# Nanobody substitutions against an addiction module antidote protein

The target is the addiction module antidote protein from Pseudomonadota.

Target sequence: MPIQTEPFDAARYLESPEAQAELLSDAFQNGDASYIATTLGVIARARGMTLVAREAGVTREALYRTLSAEGDPKLSTLLGVMKALNISLHAEMRQ

Starting nanobody, numbered sequentially: QVQLVESGGGMVQPGGSLRLSCAASGFTFTSYFMSWVRRAPGKGPEWVSDITAFGGFTYYADSVKGRFTISRDNAKNTLYLQMNSLKPEDTALYYCVKIDYGSPEDIYSWGQGTQVTVSS

In silico complex, binder last:
């Protein structure tokens, strides 16, 4: 049964930039592409999909699709989204 | 086809405990965050808890924090909610929810719900 919810969005509990960065780091450490995409989607929703899409240079619809479990974002889209979210990438050698 | 089947509800006295289960099928369970949502009589849906796809992070509504624990077993495609120190205000139909972030209009897949009744 479809239920029309009052403002319900799992992303609302990721209010702090630190929590967002921790969640994204977990996704990258896991290495699953689908998990990385959906995690960026959750964070982008918390920050505002329209704003993030604008700053990443894609349509809002494209951003939703790209940052879904079935999405496969281009590298340029990934970097644009991370820049819009004020998140840097950093690389370390595995030990 | 997505299927979410909740179970584990029942009648319990205040202070009691219940463990809810949700069997998931028809989608790649490990690709999605999962949620519990409840609907009390005469009220709209209330978010209860979220868990990340691999269980690394969990989130709770203030009203249940410290009493409820969300978990998942990705090998069994099953979501859980351990409910302790139950109160009458926890009485509701509890739903397992898959959130689809791929469309602004296509937000949720829901189960049928399992009834939890807390009464003295």
């Amino acid at each position: 049964m479809p239920i029309q919810t009052e403002p319900f969005d799992a992303a609302r509990y990721l209010e702090s930039p630190e929590a967002q960065a921790e969640l994204l780091s977990d996704a990258f450490q896991n290495g699953d592409a689908s998990y990385i995409a959906t995690t960026l989607g959750v964070i982008a929703r918390a920050r505002g999909m329209t704003l993030v899409a604008r700053e990443a240079g894609v349509t809002r619809e494209a951003l939703y699709r790209t940052l879904s479990a079935e999405g496969d974002p281009k590298l340029s889209t990934l970097l644009g989204v991370m820049k819009a979210l004020n998140i840097s990438l950093h690389a370390e050698m595995r030990q | 086809q997505v299927q979410l089947v909740e179970s584990g509800g029942g009648m319990v006295q205040p202070g009691g405990s219940l463990r809810l289960s949700c069997a998931a099928s028809g989608f790649t369970f490990t690709s999605y965050f999962m949620s519990w949502v409840r609907r009390a009589p005469g009220k709209g849906p209330e978010w209860v808890s979220d868990i990340t796809a691999f269980g690394g992070f969990t989130y709770y509504a203030d009203s249940v924090k410290g009493r409820f624990t969300i978990s998942r077993d990705n090998a069994k495609n099953t979501l859980y909610l351990q409910m302790n120190s139950l109160k009458p205000e926890d009485t509701a139909l509890y739903y397992c929810v898959k959130i689809d972030y791929g469309s602004p209009e296509d937000i949720y897949s829901w189960g049928q719900g399992t009834q939890v009744t807390v009464s003295s």

All structures here are modeled, so every effect on binding is a prediction rather than a measurement.

## Candidate 1

Problem: How does the starting nanobody respond to Ser31→Met + Thr52→Asn + Tyr101→Lys?

Solution: The combination is predicted to be damaging, so the start remains the current lead. Originally, Ser31 hydrogen-bonds to target Ser34, Thr52 meets target Leu23, and Tyr101 lies against target Val42 and Arg45. The variant cannot be placed reliably, so repulsion between lysine and Arg45 is only a possibility.

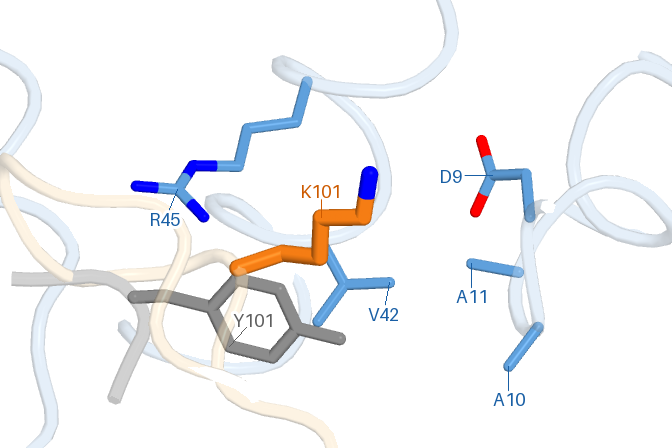
Tyr101→Lys near target Val42 and Arg45, with the old side chain gray, the new one orange and target residues blue. Here and below, any dashes link polar atoms that lie close in one sampled model; the text goes by what most predictions agree on, which may be fewer bonds.

## Candidate 2

Problem: What does Ala53→His do in CDR2?

Solution: The calculation favors it, making this the current lead. Histidine keeps alanine's contact with target Tyr35 and adds a hydrogen bond to target Thr38. Its longer reach probably helps, although contacts elsewhere also shift.

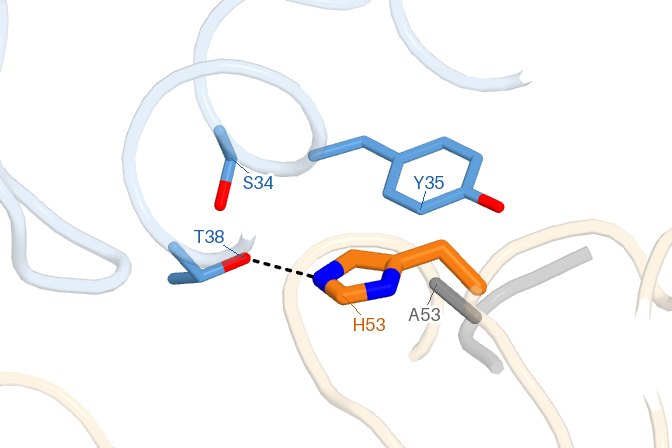
Ala53→His with target Ser34, Tyr35 and Thr38.

## Candidate 3

Problem: How does Ser31→Lys + Phe54→Tyr + Asp106→Pro compare with the current lead?

Solution: It is superior by the score, and all three substitutions carry forward. Lys31 adds a salt bridge to target Glu70, while Tyr54 keeps the ring's packing and gains a hydrogen bond to target Asp32. Together these may outweigh losing the salt bridge from Asp106 to target Arg45 and the hydrogen bond from His53 to target Thr38.

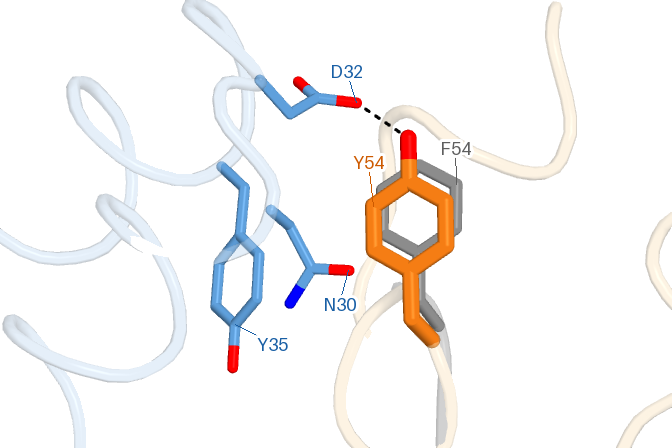
Phe54→Tyr with target Asn30, Asp32 and Tyr35.

## Candidate 4

Problem: What follows from Ser103→Tyr in CDR3?

Solution: It is predicted to be tolerated, without displacing the current lead. Both residues bond to target Arg45 through their backbone, and the ring's added contact with target Arg65 brings no evident benefit.

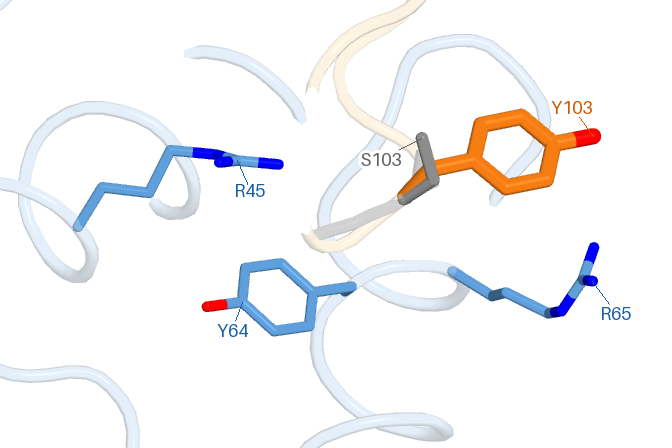
Ser103→Tyr with target Arg45, Tyr64 and Arg65.

## Candidate 5

Problem: How does Gly102→Asp + Ser103→Tyr + Pro104→Met fare?

Solution: The calculation strongly disfavors it. Asp102 gains contacts with target Ser68 and Ala69, but Met104 lacks proline's backbone hydrogen bond to target Arg45. Since Tyr103 alone is tolerated, replacing glycine, proline or both may disturb the loop's shape.

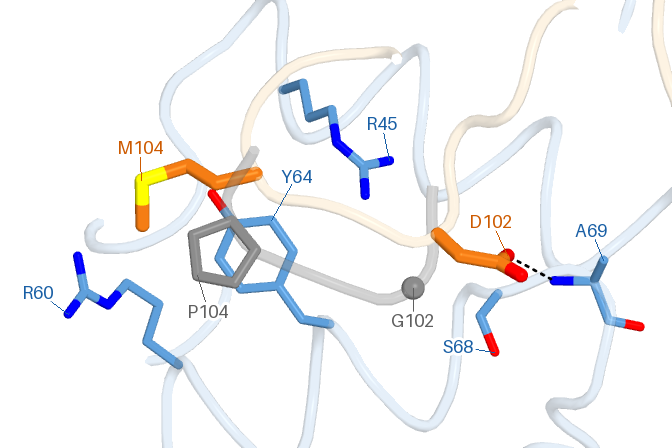
Gly102→Asp + Pro104→Met with target Arg45, Tyr64, Ser68 and Ala69.

## Candidate 6

Problem: What is the effect of Phe33→Val in CDR1?

Solution: This candidate is inferior by the score. Phenylalanine rests against target Thr38, whereas valine makes no lasting contact, presumably because it is too short.

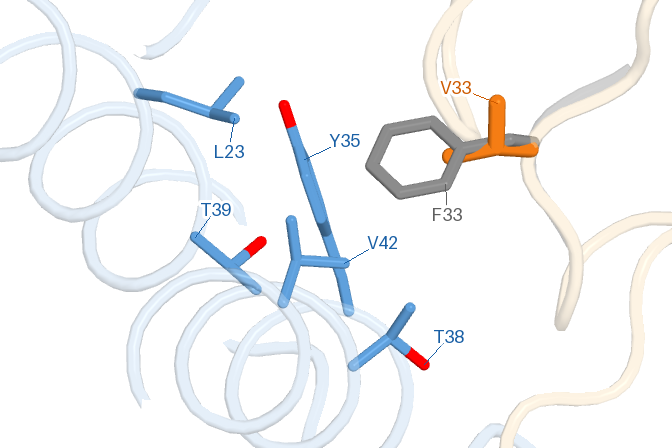
Phe33→Val with target Tyr35, Thr38 and Val42.

## Candidate 7

Problem: Where does Thr52→Asn + Tyr101→Val + Ser103→Arg rank?

Solution: It is predicted to be severely damaging. In the current lead, these positions engage target Tyr35, Val42 and Arg45. No dependable model of the new complex emerges, so contacts cannot identify the cause.

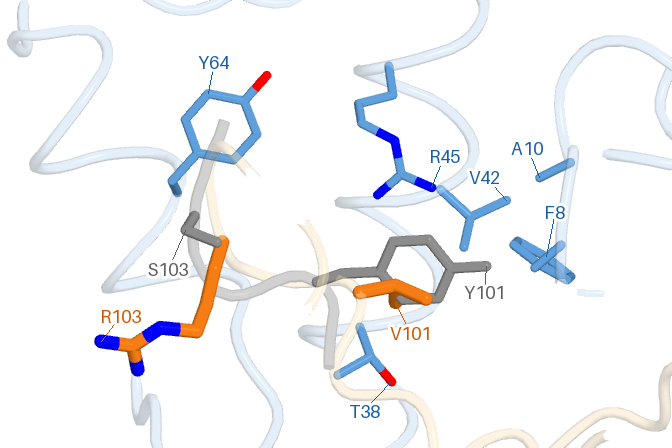
Tyr101→Val + Ser103→Arg with target Val42, Arg45 and Tyr64.

## Candidate 8

Problem: What happens with Tyr59→Arg + Tyr101→Ser + Ser103→Thr?

Solution: The set is disfavored by the calculation. Arg59 still meets target Tyr13, and both backbone bonds to target Arg45 survive. Ser101, however, loses the ring's packing against target Val42 and Arg45, a plausible cause that is not tested alone.

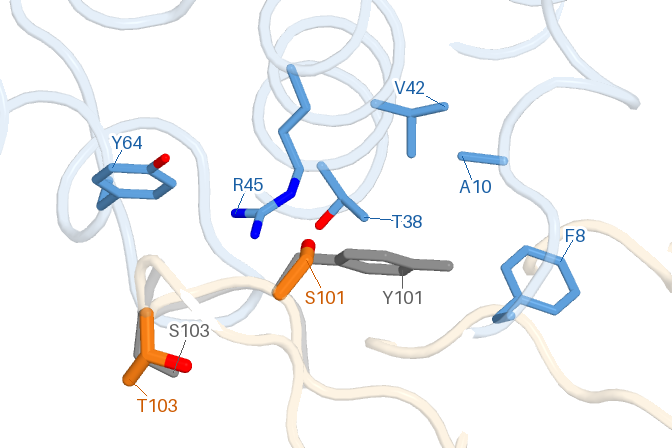
Tyr101→Ser + Ser103→Thr with target Val42, Arg45 and Tyr64.

## Candidate 9

Problem: Does Tyr32→Trp in CDR1 change the prediction?

Solution: The two are about level by the score, and tyrosine stays. Tryptophan still covers target Ala69 but drops the hydrogen bond to target Glu70, suggesting that this bond is dispensable.

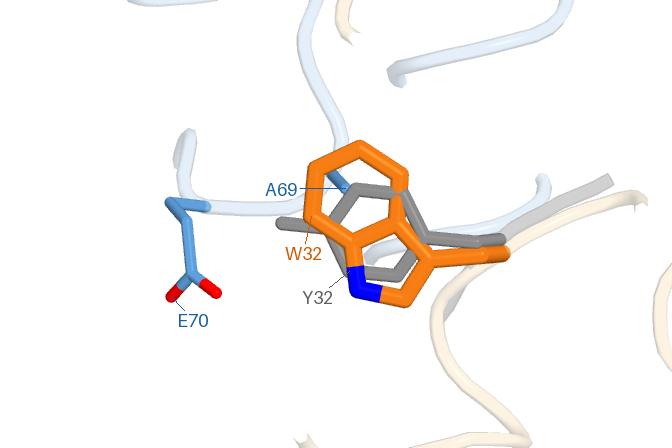
Tyr32→Trp with target Ala69 and Glu70.

## Candidate 10

Problem: How does Tyr54→Met fare in CDR2?

Solution: It is far inferior by the score. Methionine still touches target Asn30 and Tyr35 but loses both packing and hydrogen bonding with target Asp32. The salt bridge from binder Lys31 to target Glu70 also disappears. A flat ring with a hydroxyl seems to suit this patch better than a flexible chain.

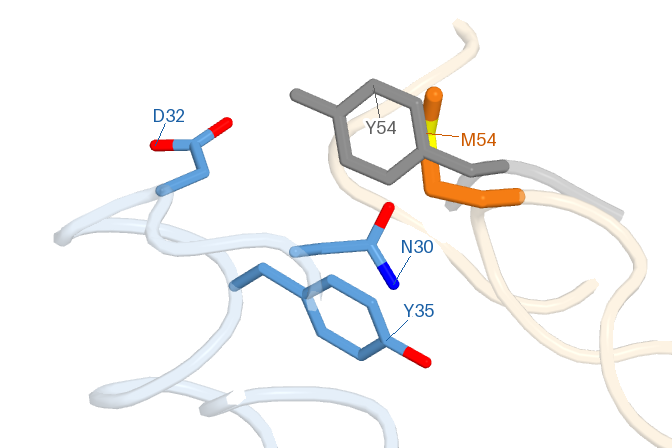
Tyr54→Met with target Asn30, Asp32 and Tyr35.

## Candidate 11

Problem: What comes of Asp50→Glu in CDR2?

Solution: The substitution is predicted to be tolerated, and the current lead stands. Glutamate gives up aspartate's hydrogen bond and packing with target Tyr13 and only grazes target Ala10. New packing elsewhere, including binder Ile99 against target Phe8, may compensate.

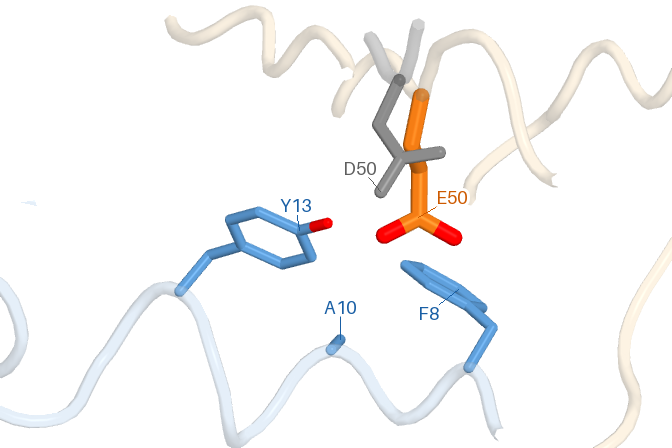
Asp50→Glu with target Phe8, Ala10 and Tyr13.

## Candidate 12

Problem: What does Thr52→Phe do in the same loop?

Solution: It is predicted to be advantageous and enters the current lead. Threonine contacts only target Tyr35, whereas phenylalanine spans target Tyr13, Leu23 and Tyr35. The ring probably fills this hydrophobic patch more completely.

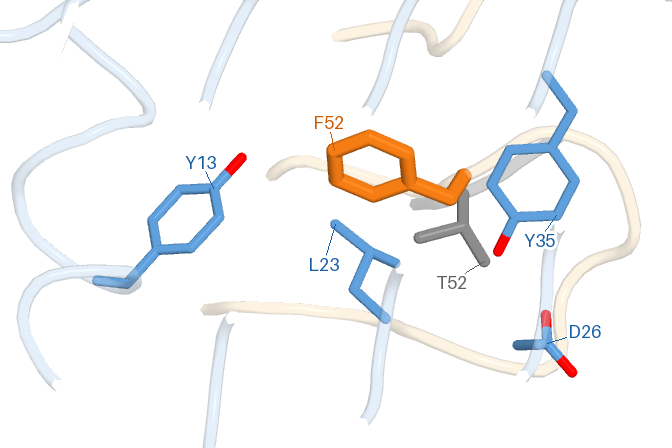
Thr52→Phe with target Tyr13, Leu23 and Tyr35.

## Candidate 13

Problem: How does the current lead respond to Tyr32→Val?

Solution: Valine is strongly disfavored by the calculation. It scarcely reaches target Ala69 and makes no bond to target Glu70. Because tryptophan also lacks that bond yet is tolerated, lost aromatic packing is the likelier explanation.

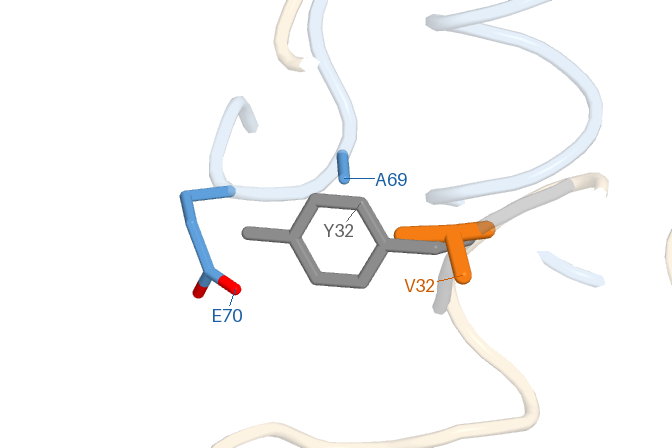
Tyr32→Val with target Ala69 and Glu70.

## Candidate 14

Problem: What is the effect of Asp50→Leu?

Solution: Leucine is predicted to be damaging. It trades target Tyr13 for target Phe8, while binder Phe52 also loses Tyr13. Glutamate forfeits aspartate's hydrogen bond without penalty, so the cost may lie in removing the acid or unsettling neighbors.

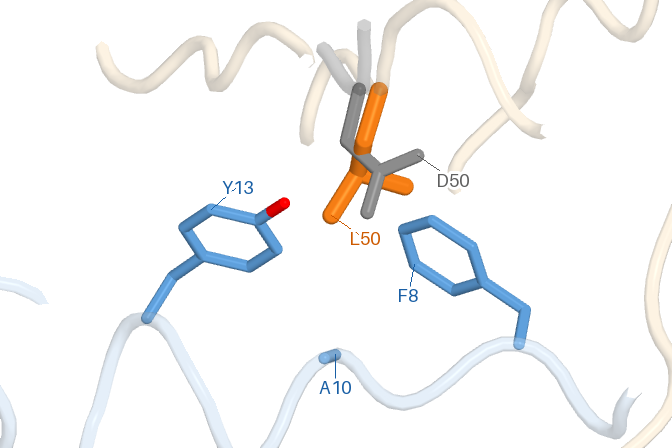
Asp50→Leu with target Phe8, Ala10 and Tyr13.

## Candidate 15

Problem: Where does Phe57→Leu + Pro104→Glu + Pro106→Asp rank?

Solution: By the score, it is inferior. Leu57 retains contact with target Glu22, Leu23 and Asp26, while Glu104 and Asp106 form salt bridges with target Arg60 and Arg45, respectively. These gains may be outweighed by losing Pro104's backbone bond to Arg45 and placing Asp106 near the like-charged target Asp9.

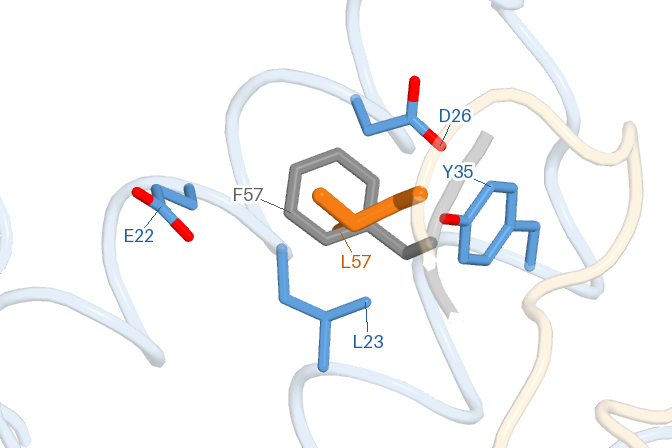
Phe57→Leu with target Glu22, Leu23 and Asp26.

## Candidate 16

Problem: What happens with Thr30→Asn in CDR1?

Solution: The calculation has no clear preference, so threonine stays. It only brushes target Asp32, and asparagine makes no persistent contact, consistent with a peripheral position.

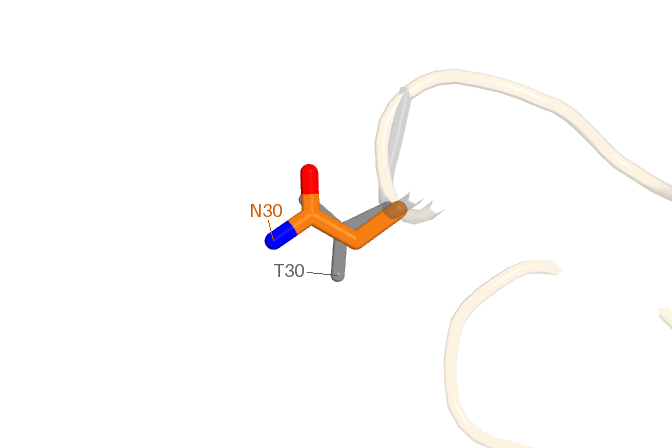
Thr30→Asn, with no target residue near enough to draw.

## Candidate 17

Problem: How does Phe33→Leu + Ser103→Arg + Tyr108→Asn fare?

Solution: The calculation disfavors it. Leu33 still meets target Thr38, and Arg103 keeps the backbone bond to target Arg45. Binder positions 108 and 110 both lose target Phe8, which may explain the decline, though no substitution is isolated.

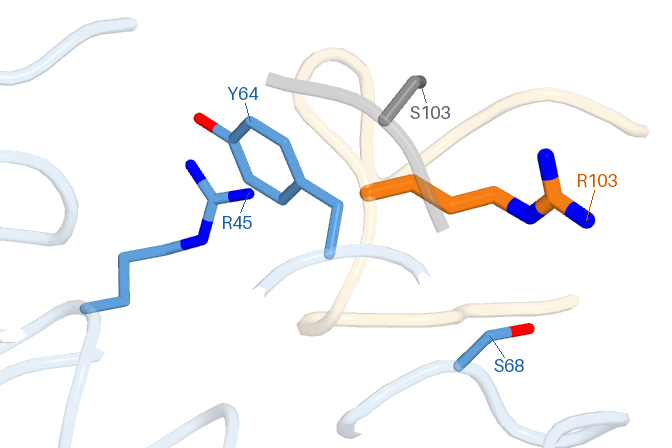
Ser103→Arg with target Arg45, Tyr64 and Ser68.

## The resulting design and the target's preferences

Candidate 12 is the best overall, far superior to the start by the score, with a confidently modeled interface. It carries Ser31→Lys + Thr52→Phe + Ala53→His + Phe54→Tyr + Asp106→Pro.

Final sequence: QVQLVESGGGMVQPGGSLRLSCAASGFTFTKYFMSWVRRAPGKGPEWVSDIFHYGGFTYYADSVKGRFTISRDNAKNTLYLQMNSLKPEDTALYYCVKIDYGSPEPIYSWGQGTQVTVSS

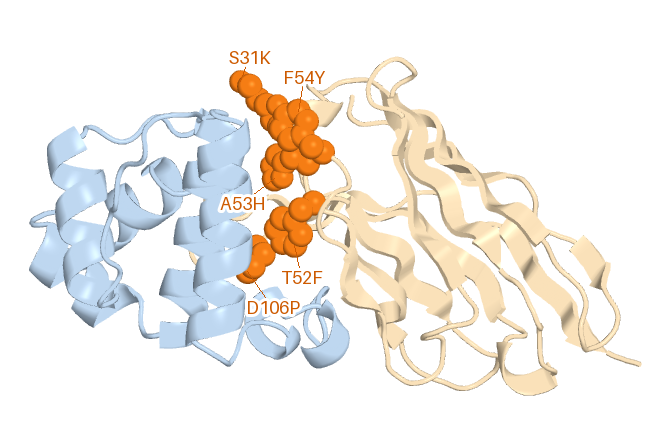
The whole final complex, with the target pale blue, the binder pale orange and side chains that differ from the start as orange spheres.

The predictions favor rings at binder positions 52, 53 and 54 around target Tyr35, with Tyr54 also bonding to target Asp32. In CDR1, they favor aromatics at 32 and 33 against target Ala69 and Thr38. Lys31 complements target Glu70, although its benefit appears only in combination.

In CDR3, the favored models keep Tyr101 against target Val42 and Arg45, backbone bonds to that arginine, and Tyr108 alongside framework residues around target Phe8. Binder positions 30 and 103 allow some variation, and 50 accepts either acid.

The predictions argue against valine at 32 or 33, leucine at 50 and methionine at 54. On the less specific evidence of combined substitutions, they also discourage shrinking Tyr101 or Tyr108 and replacing Gly102 and Pro104.